Nanobody substitutions against a carboxymuconolactone decarboxylase family protein

The starting design is a nanobody aimed at a carboxymuconolactone decarboxylase family protein from Actinotignum urinale. Every structure and binding outcome here is computed, not measured.

Target: MNMSSRKPYLDKISPDTFKALLALSANVTSEAIAAGLTPEETELIKVRASQINACAYCLNVHTADARKIGVSEQKLDLLAAWREATIFSERERAIIAVAETATRTPLTAESHRELDAAQEVLGDEQFAYAQWLAVTINAFNRISILSEYPVRERK

Starting nanobody: EVQLVESGGGLVEAGGSLRLSCVASGLTLSDYILAWFRQVPGQEREFVSHIYVKRDSIYYADSVKGRFTISRDNAKNAMYLQMNELKPDDTAVYYCAAFKIPPGSDSFSVFEAFWGQGTQVTVSS

Structure prediction before any mutation:
């Protein structure tokens, strides 16, 4: 009988470390919103990064969260094709570009140009928090993937 | 049993003013990000303004900056949107919302979110 090895859940093995990461993530989101990002914009970053990393657990969580706070179904459906879609505002495109480029490393010349454009649109403070959001969701993406967290059916 | 109830909408001539109110029950405003959104039928919901009470910060969409003022009254557990110099383009259903990031919880920093039912603002030319 071939058994896939069951991976340890990183949150269960190291609960204090995971709790600290949750607190860091909550603080990043809080400061981003205080700096002028909307809750919708913060969730767009989390969903896009989760799409790129193919993190089913995080994608399930954050698409539900995005809908709860007002991101339309059409925006979620078209997010993976955001460069072609016309429904995203200039700000949303800058936010998504940060999520894209911070997730797809190493950076390319095109990635650097997209970051420069996003910085111009968002200003330094909001641009920095968009990057922080992208960094933190990427950490959760990796934890979830490596731990093989189950995805439960929605009701 | 959280409720957010908007009021103060109506018909106004271009250049006029309206003040929207959002009265909350079942939540403590100081724990929340309080926001106004607006929506024209067939269009995406648009952010208008928010006040993050915990961080003492206020932000406005560029389209309303300088004309709209968000405020709150903790004693009445209420949030307000003072809308001045109204334009036909401001015509929409206005929604108040309250969002909270639960502190250090088990849910990957997802939001707790509540929405009002909306109040119509119509600006005639």
């Amino acid at each position: 009988m071939n058994m896939s090895s069951r991976k340890p859940y990183l949150d269960k093995i190291s609960p204090d470390t995971f709790k600290a990461l949750l607190a860091l993530s909550a603080n990043v989101t809080s400061e981003a919103i205080a700096a002028g990002l909307t809750p919708e914009e913060t969730e767009l970053i989390k969903v896009r990064a989760s799409q790129i990393n193919a993190c089913a657990y995080c994608l399930n969580v954050h698409t539900a969260d995005a809908r709860k706070i007002g991101v339309s179904e059409q925006k979620l459906d078209l997010l993976a094709a955001w460069r072609e879609a016309t429904i995203f505002s200039e700000r949303e495109r800058a936010i998504i570009a940060v999520a894209e480029t911070a997730t797809r490393t190493p950076l390319t010349a095109e990635s650097h140009r997209e970051l420069d454009a996003a910085q111009e649109v968002l200003g330094d403070e909001q641009f920095a928090y968009a990057q922080w959001l992208a960094v933190t969701i990427n950490a959760f993406n990796r934890i979830s993937i490596l731990s093989e967290y189950p995805v439960r059916e929605r009701k | 049993e959280v409720q957010l109830v908007e009021s103060g909408g109506g018909l106004v001539e271009a250049g006029g003013s309206l003040r929207l109110s959002c009265v909350a029950s079942g939540l403590t405003l100081s724990d929340y990000i309080l926001a106004w959104f607006r929506q024209v039928p067939g269009q995406e919901r648009e952010f208008v303004s928010h006040i993050y009470v915990k961080r003492d910060s206020i932000y406005y969409a560029d389209s309303v900056k300088g004309r709209f003022t968000i405020s709150r009254d903790n004693a009445k557990n209420a949030m307000y949107l003072q809308m001045n110099e109204l334009k036909p383009d401001d015509t929409a259903v206005y929604y108040c919302a309250a969002f909270k990031i639960p502190p250090g919880s088990d849910s990957f920093s997802v939001f707790e979110a509540f929405w009002g039912q909306g109040t119509q603002v119509t600006v005639s030319s």

Numbering runs sequentially along each chain, without an antibody scheme. The nanobody sits on a mostly helical surface, with CDR2 near target S30 and A34, CDR3 reaching from target F18 to I69, and framework residues alongside. Residues are the binder's unless marked as the target's.

1. F99 rests on target P39 and I69, while F111 lies among target T29, I33, P39, E43, D65 and I69. Would F99G with F111W make binding worse or better? Result: Worse, as predicted against the starting design. W111 adds a hydrogen bond to target E43, but G99 makes no lasting contact. Losing that ring's hydrophobic packing probably outweighs the gain.

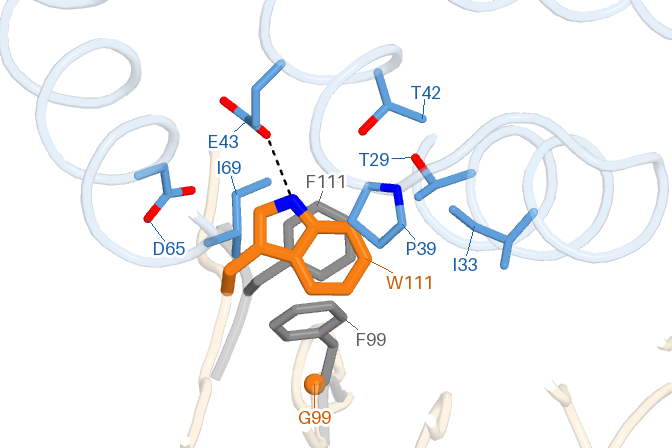
F111W and F99G near target P39, E43 and I69, with old side chains gray, new ones orange and target residues blue. These views use one predicted model apiece and draw its polar contacts as dashes; only those that persist from model to model count as bonds in the text.

2. Binder I33, in CDR1, meets target I33, and V110 lies against target D65. How would I33L with V110G change the interaction? Result: It is predicted to weaken. L33 also reaches target P39, but G110 only grazes the surface, and S57 and S109 lose hydrogen bonds. Either the reshaped contact or a looser loop could be responsible.

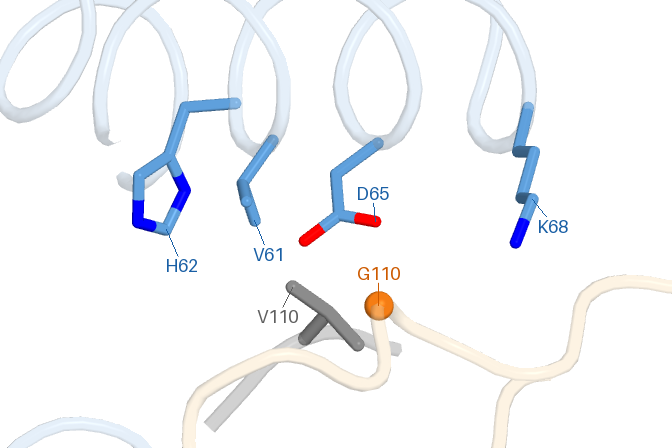
V110G near target D65 and K68.

3. S109 hydrogen-bonds to target S25 and the backbone of target A26, and F111 sits between target I33 and I69. What does S109P with F111W do to the strength of the complex? Result: It strengthens the modelled complex, and this mutant becomes the running best. P109 trades its hydrogen bonds for packing on target L22. W111 keeps the old contacts and hydrogen-bonds to target E43. Proline may stiffen the loop while tryptophan's ring NH satisfies the carboxylate, though their shares cannot be separated.

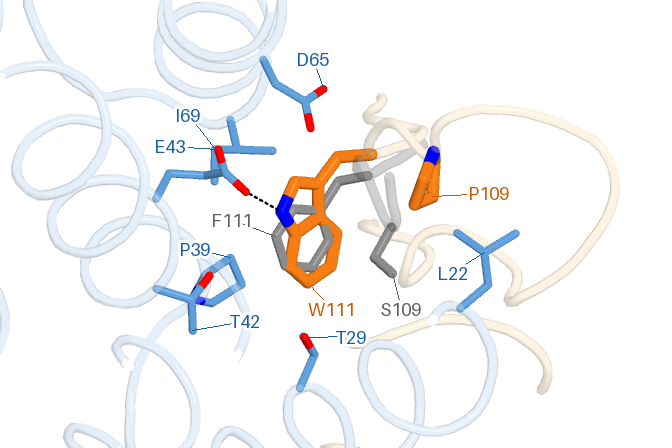
F111W and S109P near target L22 and E43.

4. S107 brushes target L22, and F108 now contacts target Y57, V61, H62 and F140. Is binding diminished in the S107G, F108D mutant? Result: Yes, predicted binding falls below the running best. D108 forms a salt bridge with target K46 and hydrogen bonds to target S25 and H62, but leaves target Y57 and V61. These polar bonds may not repay stripping water from a charge in largely hydrophobic surroundings.

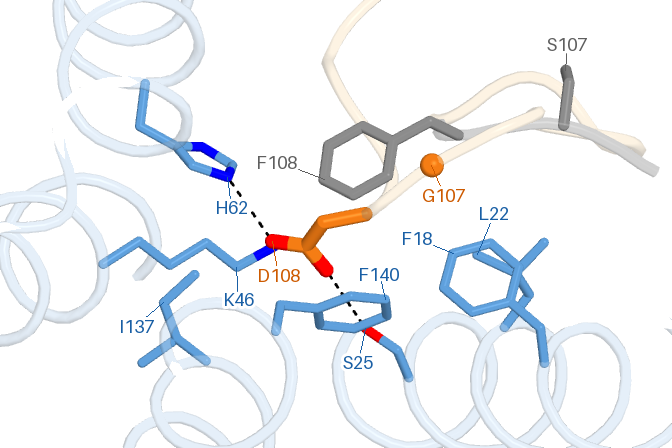
F108D and S107G, overlaid near target K46, H62 and F140.

5. I101 touches target T29 and S30, while G104 skims target L22, A23 and A26. Would I101L with G104L make binding worse or better? Result: Neither, in the prediction. L101 keeps only target T29, while L104 settles on target L22 and A23. The gain and loss may cancel, and the running best stands.

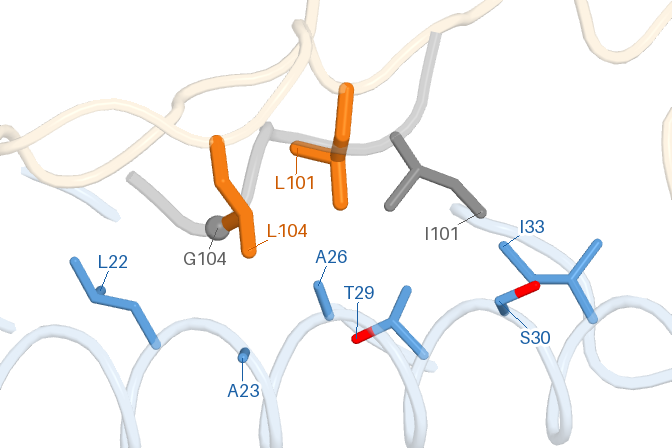
I101L and G104L near target L22, A23 and T29.

6. Binder I33 contacts target I33, and A113 sits against target K68. How would I33L with A113I change the interaction? Result: It is predicted to weaken greatly. I113 reaches target I69, while framework W115 loses both that contact and its hydrogen bond to the target K68 backbone. The larger side chain may crowd W115 aside, although I33L now appears in two weaker mutants.

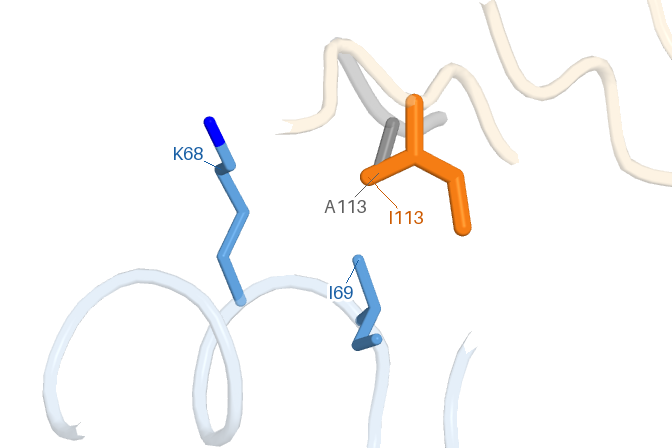
A113I beside target K68 and I69.

7. F108 leans on target Y57 and F140, and W111 hydrogen-bonds to target E43 amid broad packing. What does F108G with W111Y do to the complex? Result: It sharply weakens predicted binding. No reliable binding arrangement emerges, so contacts cannot explain this. Removing one ring while reshaping another may leave CDR3 poorly anchored.

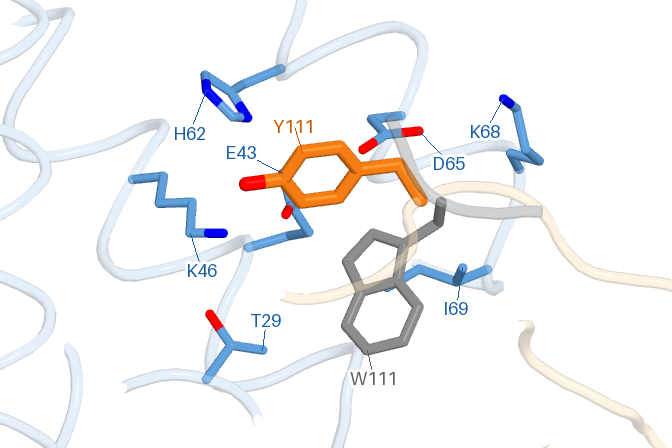
W111Y, overlaid on the running best near target E43 and D65.

8. Binder I33 faces target I33, and W111 reaches target T29 and E43. Is binding diminished in the I33V, W111F mutant? Result: No, computed binding is about level, and the running best stays. V33 touches target I33 and P39. F111 loses target T29 and the hydrogen bond to target E43 but retains the other contacts, suggesting that aromatic packing matters more than that bond.

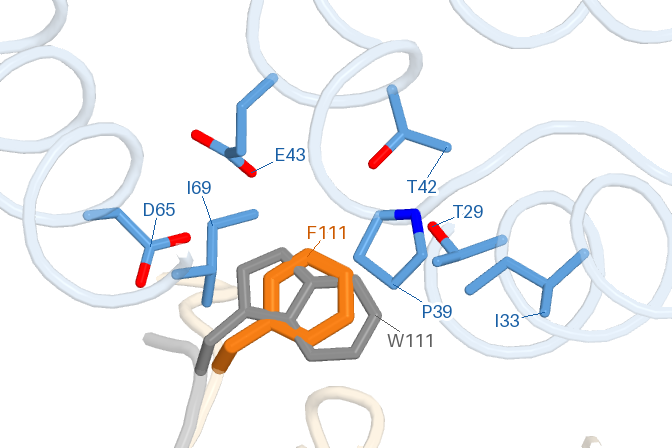
W111F near target T29, E43 and I69.

9. Binder I33 makes a hydrophobic contact with target I33, and S105 grazes target L22. Would I33K with S105G make binding worse or better? Result: Far worse, by prediction. The model cannot place this mutant with confidence. A charge pressed against isoleucine is a plausible cause, though glycine may also loosen CDR3.

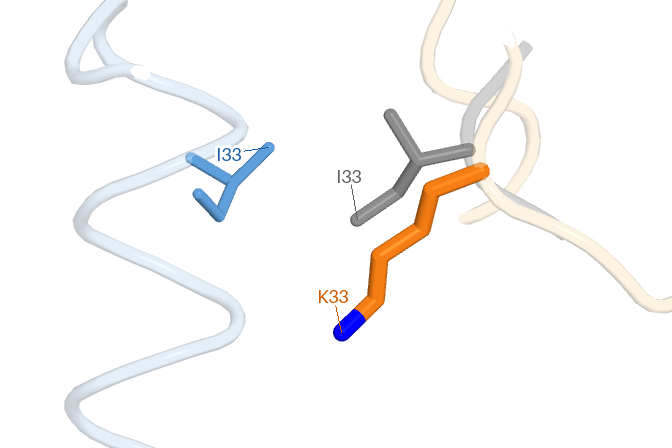
I33K, overlaid on the running best beside target I33.

10. Y52 hydrogen-bonds to target S30 and packs against target S30, I33 and A34, while P102 skims target A26. How would Y52F with P102S change the interaction? Result: It likely wouldn't change predicted binding, so the running best remains. F52 keeps the packing without the hydrogen bond, and S102 has no consistent contact. The tyrosine hydroxyl appears dispensable.

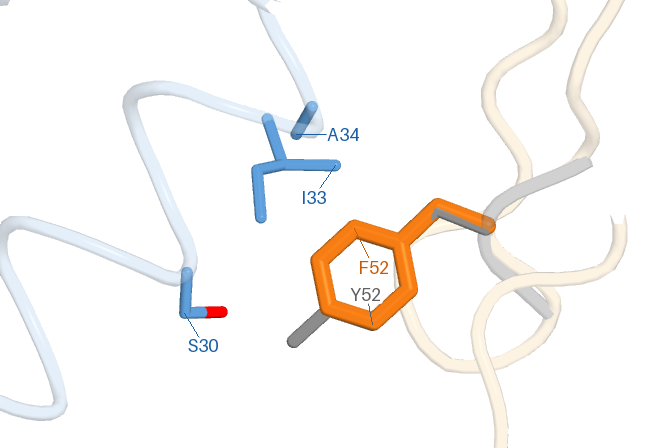
Y52F near target S30, I33 and A34.

11. F99 covers target P39 and I69, and F108 meets target Y57, V61, H62 and F140. What does F99G with F108G do to the complex? Result: It weakens the modelled complex severely. G99 loses steady contact, and G108 merely brushes target L22 and F140. Two hydrophobic patches lose their cover, and D106 now lies near the like-charged target D11, which may add to the cost.

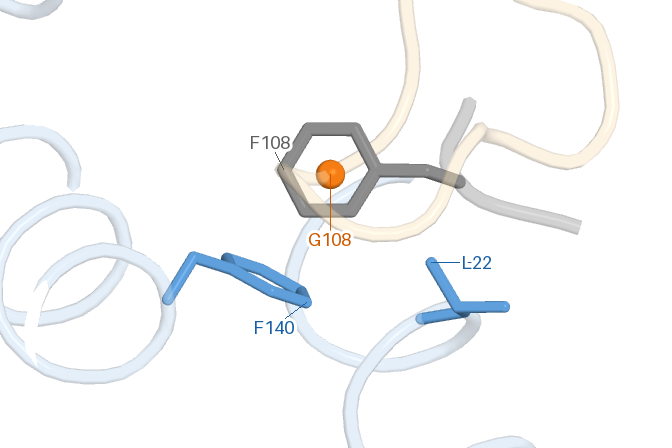
F108G, overlaid near target L22 and F140.

12. S57 touches target A34, while Y59 rests on target A35 and G36 and hydrogen-bonds to the backbone of the former. Is binding diminished in the S57N, Y59A mutant? Result: No, it is expected to stay about the same, leaving the running best in place. N57 hydrogen-bonds to the target A34 backbone, and A59 loses contact. This edge seems tolerant, perhaps helped by new framework contacts.

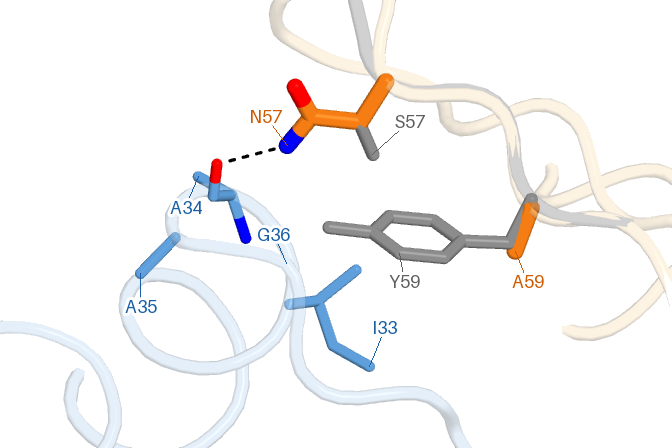
S57N and Y59A, overlaid near target A34, A35 and G36.

13. G104 lies lightly over target L22, A23 and A26, and F108 presses on target Y57, V61, H62 and F140. Would G104Y with F108V make binding worse or better? Result: Neither, as modelled, and the running best holds. V108 only grazes target Y57, but Y104 packs against target L22, A23 and A26. The new ring may compensate for the lost one.

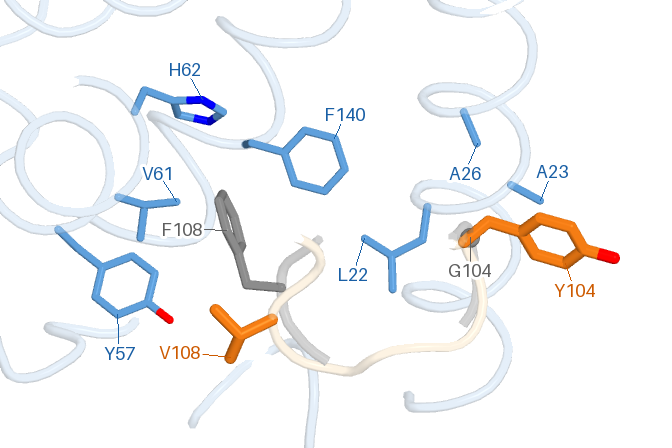
F108V and G104Y near target L22, A26 and Y57.

14. F99 sits on target P39 and I69, while D106 brushes target L22. How would F99E with D106Y change the interaction? Result: It is predicted to weaken drastically. No dependable pose is found, leaving the cause uncertain. Glutamate is a poor chemical match for that nonpolar patch, consistent with both weaker F99G mutants.

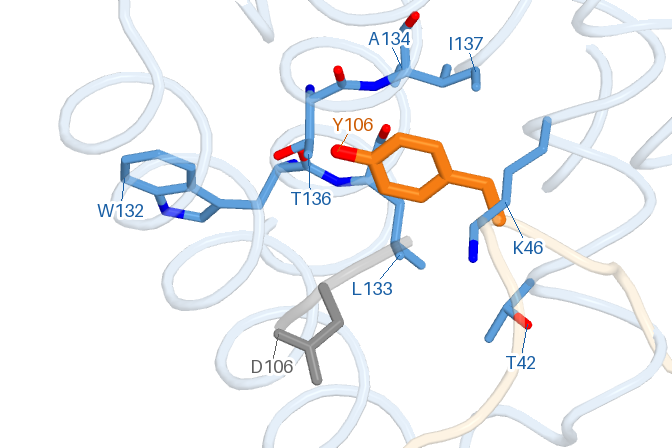
D106Y, overlaid on the running best near target K46, L133 and I137.

15. P103 has no regular target contact, and V110 lies against target D65. What does P103A with V110R do to the complex? Result: It strengthens predicted binding, making this the running best. A103 just grazes target A26. R110 forms a salt bridge with target D65, packs on target V61 and hydrogen-bonds to its backbone. That pairing probably outweighs repulsion from nearby target K68, though P103A may contribute.

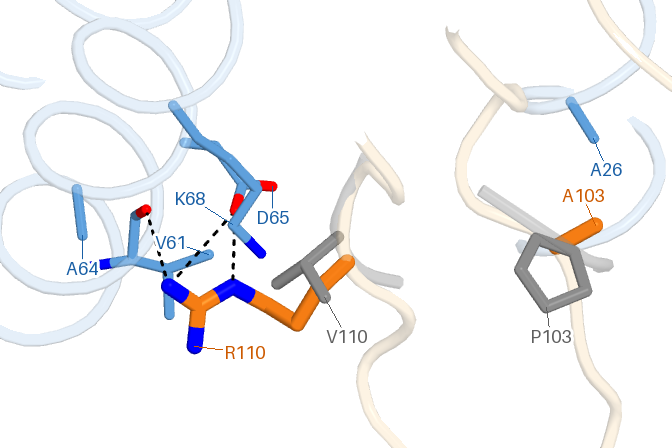
V110R and P103A near target A26, V61, D65 and K68.

The best design overall carries P103A, S109P, V110R and F111W. It is predicted to bind far better than the start, with a confidently modelled interface.

Final nanobody: EVQLVESGGGLVEAGGSLRLSCVASGLTLSDYILAWFRQVPGQEREFVSHIYVKRDSIYYADSVKGRFTISRDNAKNAMYLQMNELKPDDTAVYYCAAFKIPAGSDSFPRWEAFWGQGTQVTVSS

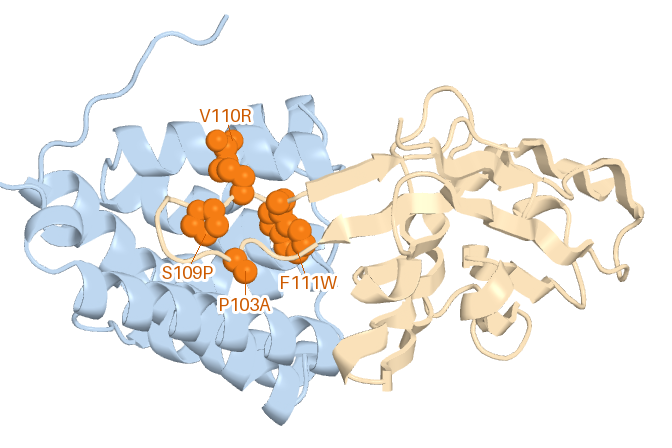
The final complex, with the target pale blue, the binder pale orange and substituted side chains as orange spheres.

The predictions favor an interface carried mainly by CDR3, with aromatic rings at 99, against target P39 and I69, and at 111, where tryptophan or phenylalanine serves. Position 108 suits a hydrophobic side chain facing target Y57 and F140, with valine tolerated alongside Y104. Proline at 109 against target L22 and arginine at 110 against target D65 both feature in predicted gains. Binder position 33 suits isoleucine or valine, a small residue at 113 leaves room for W115, and 52 keeps its packing with either tyrosine or phenylalanine.

Because substitutions came in pairs, individual effects remain inferences. The predictions disfavor glycine or an acid at 99 or 108, leucine or lysine at 33, glycine at 110 and extra bulk at 113.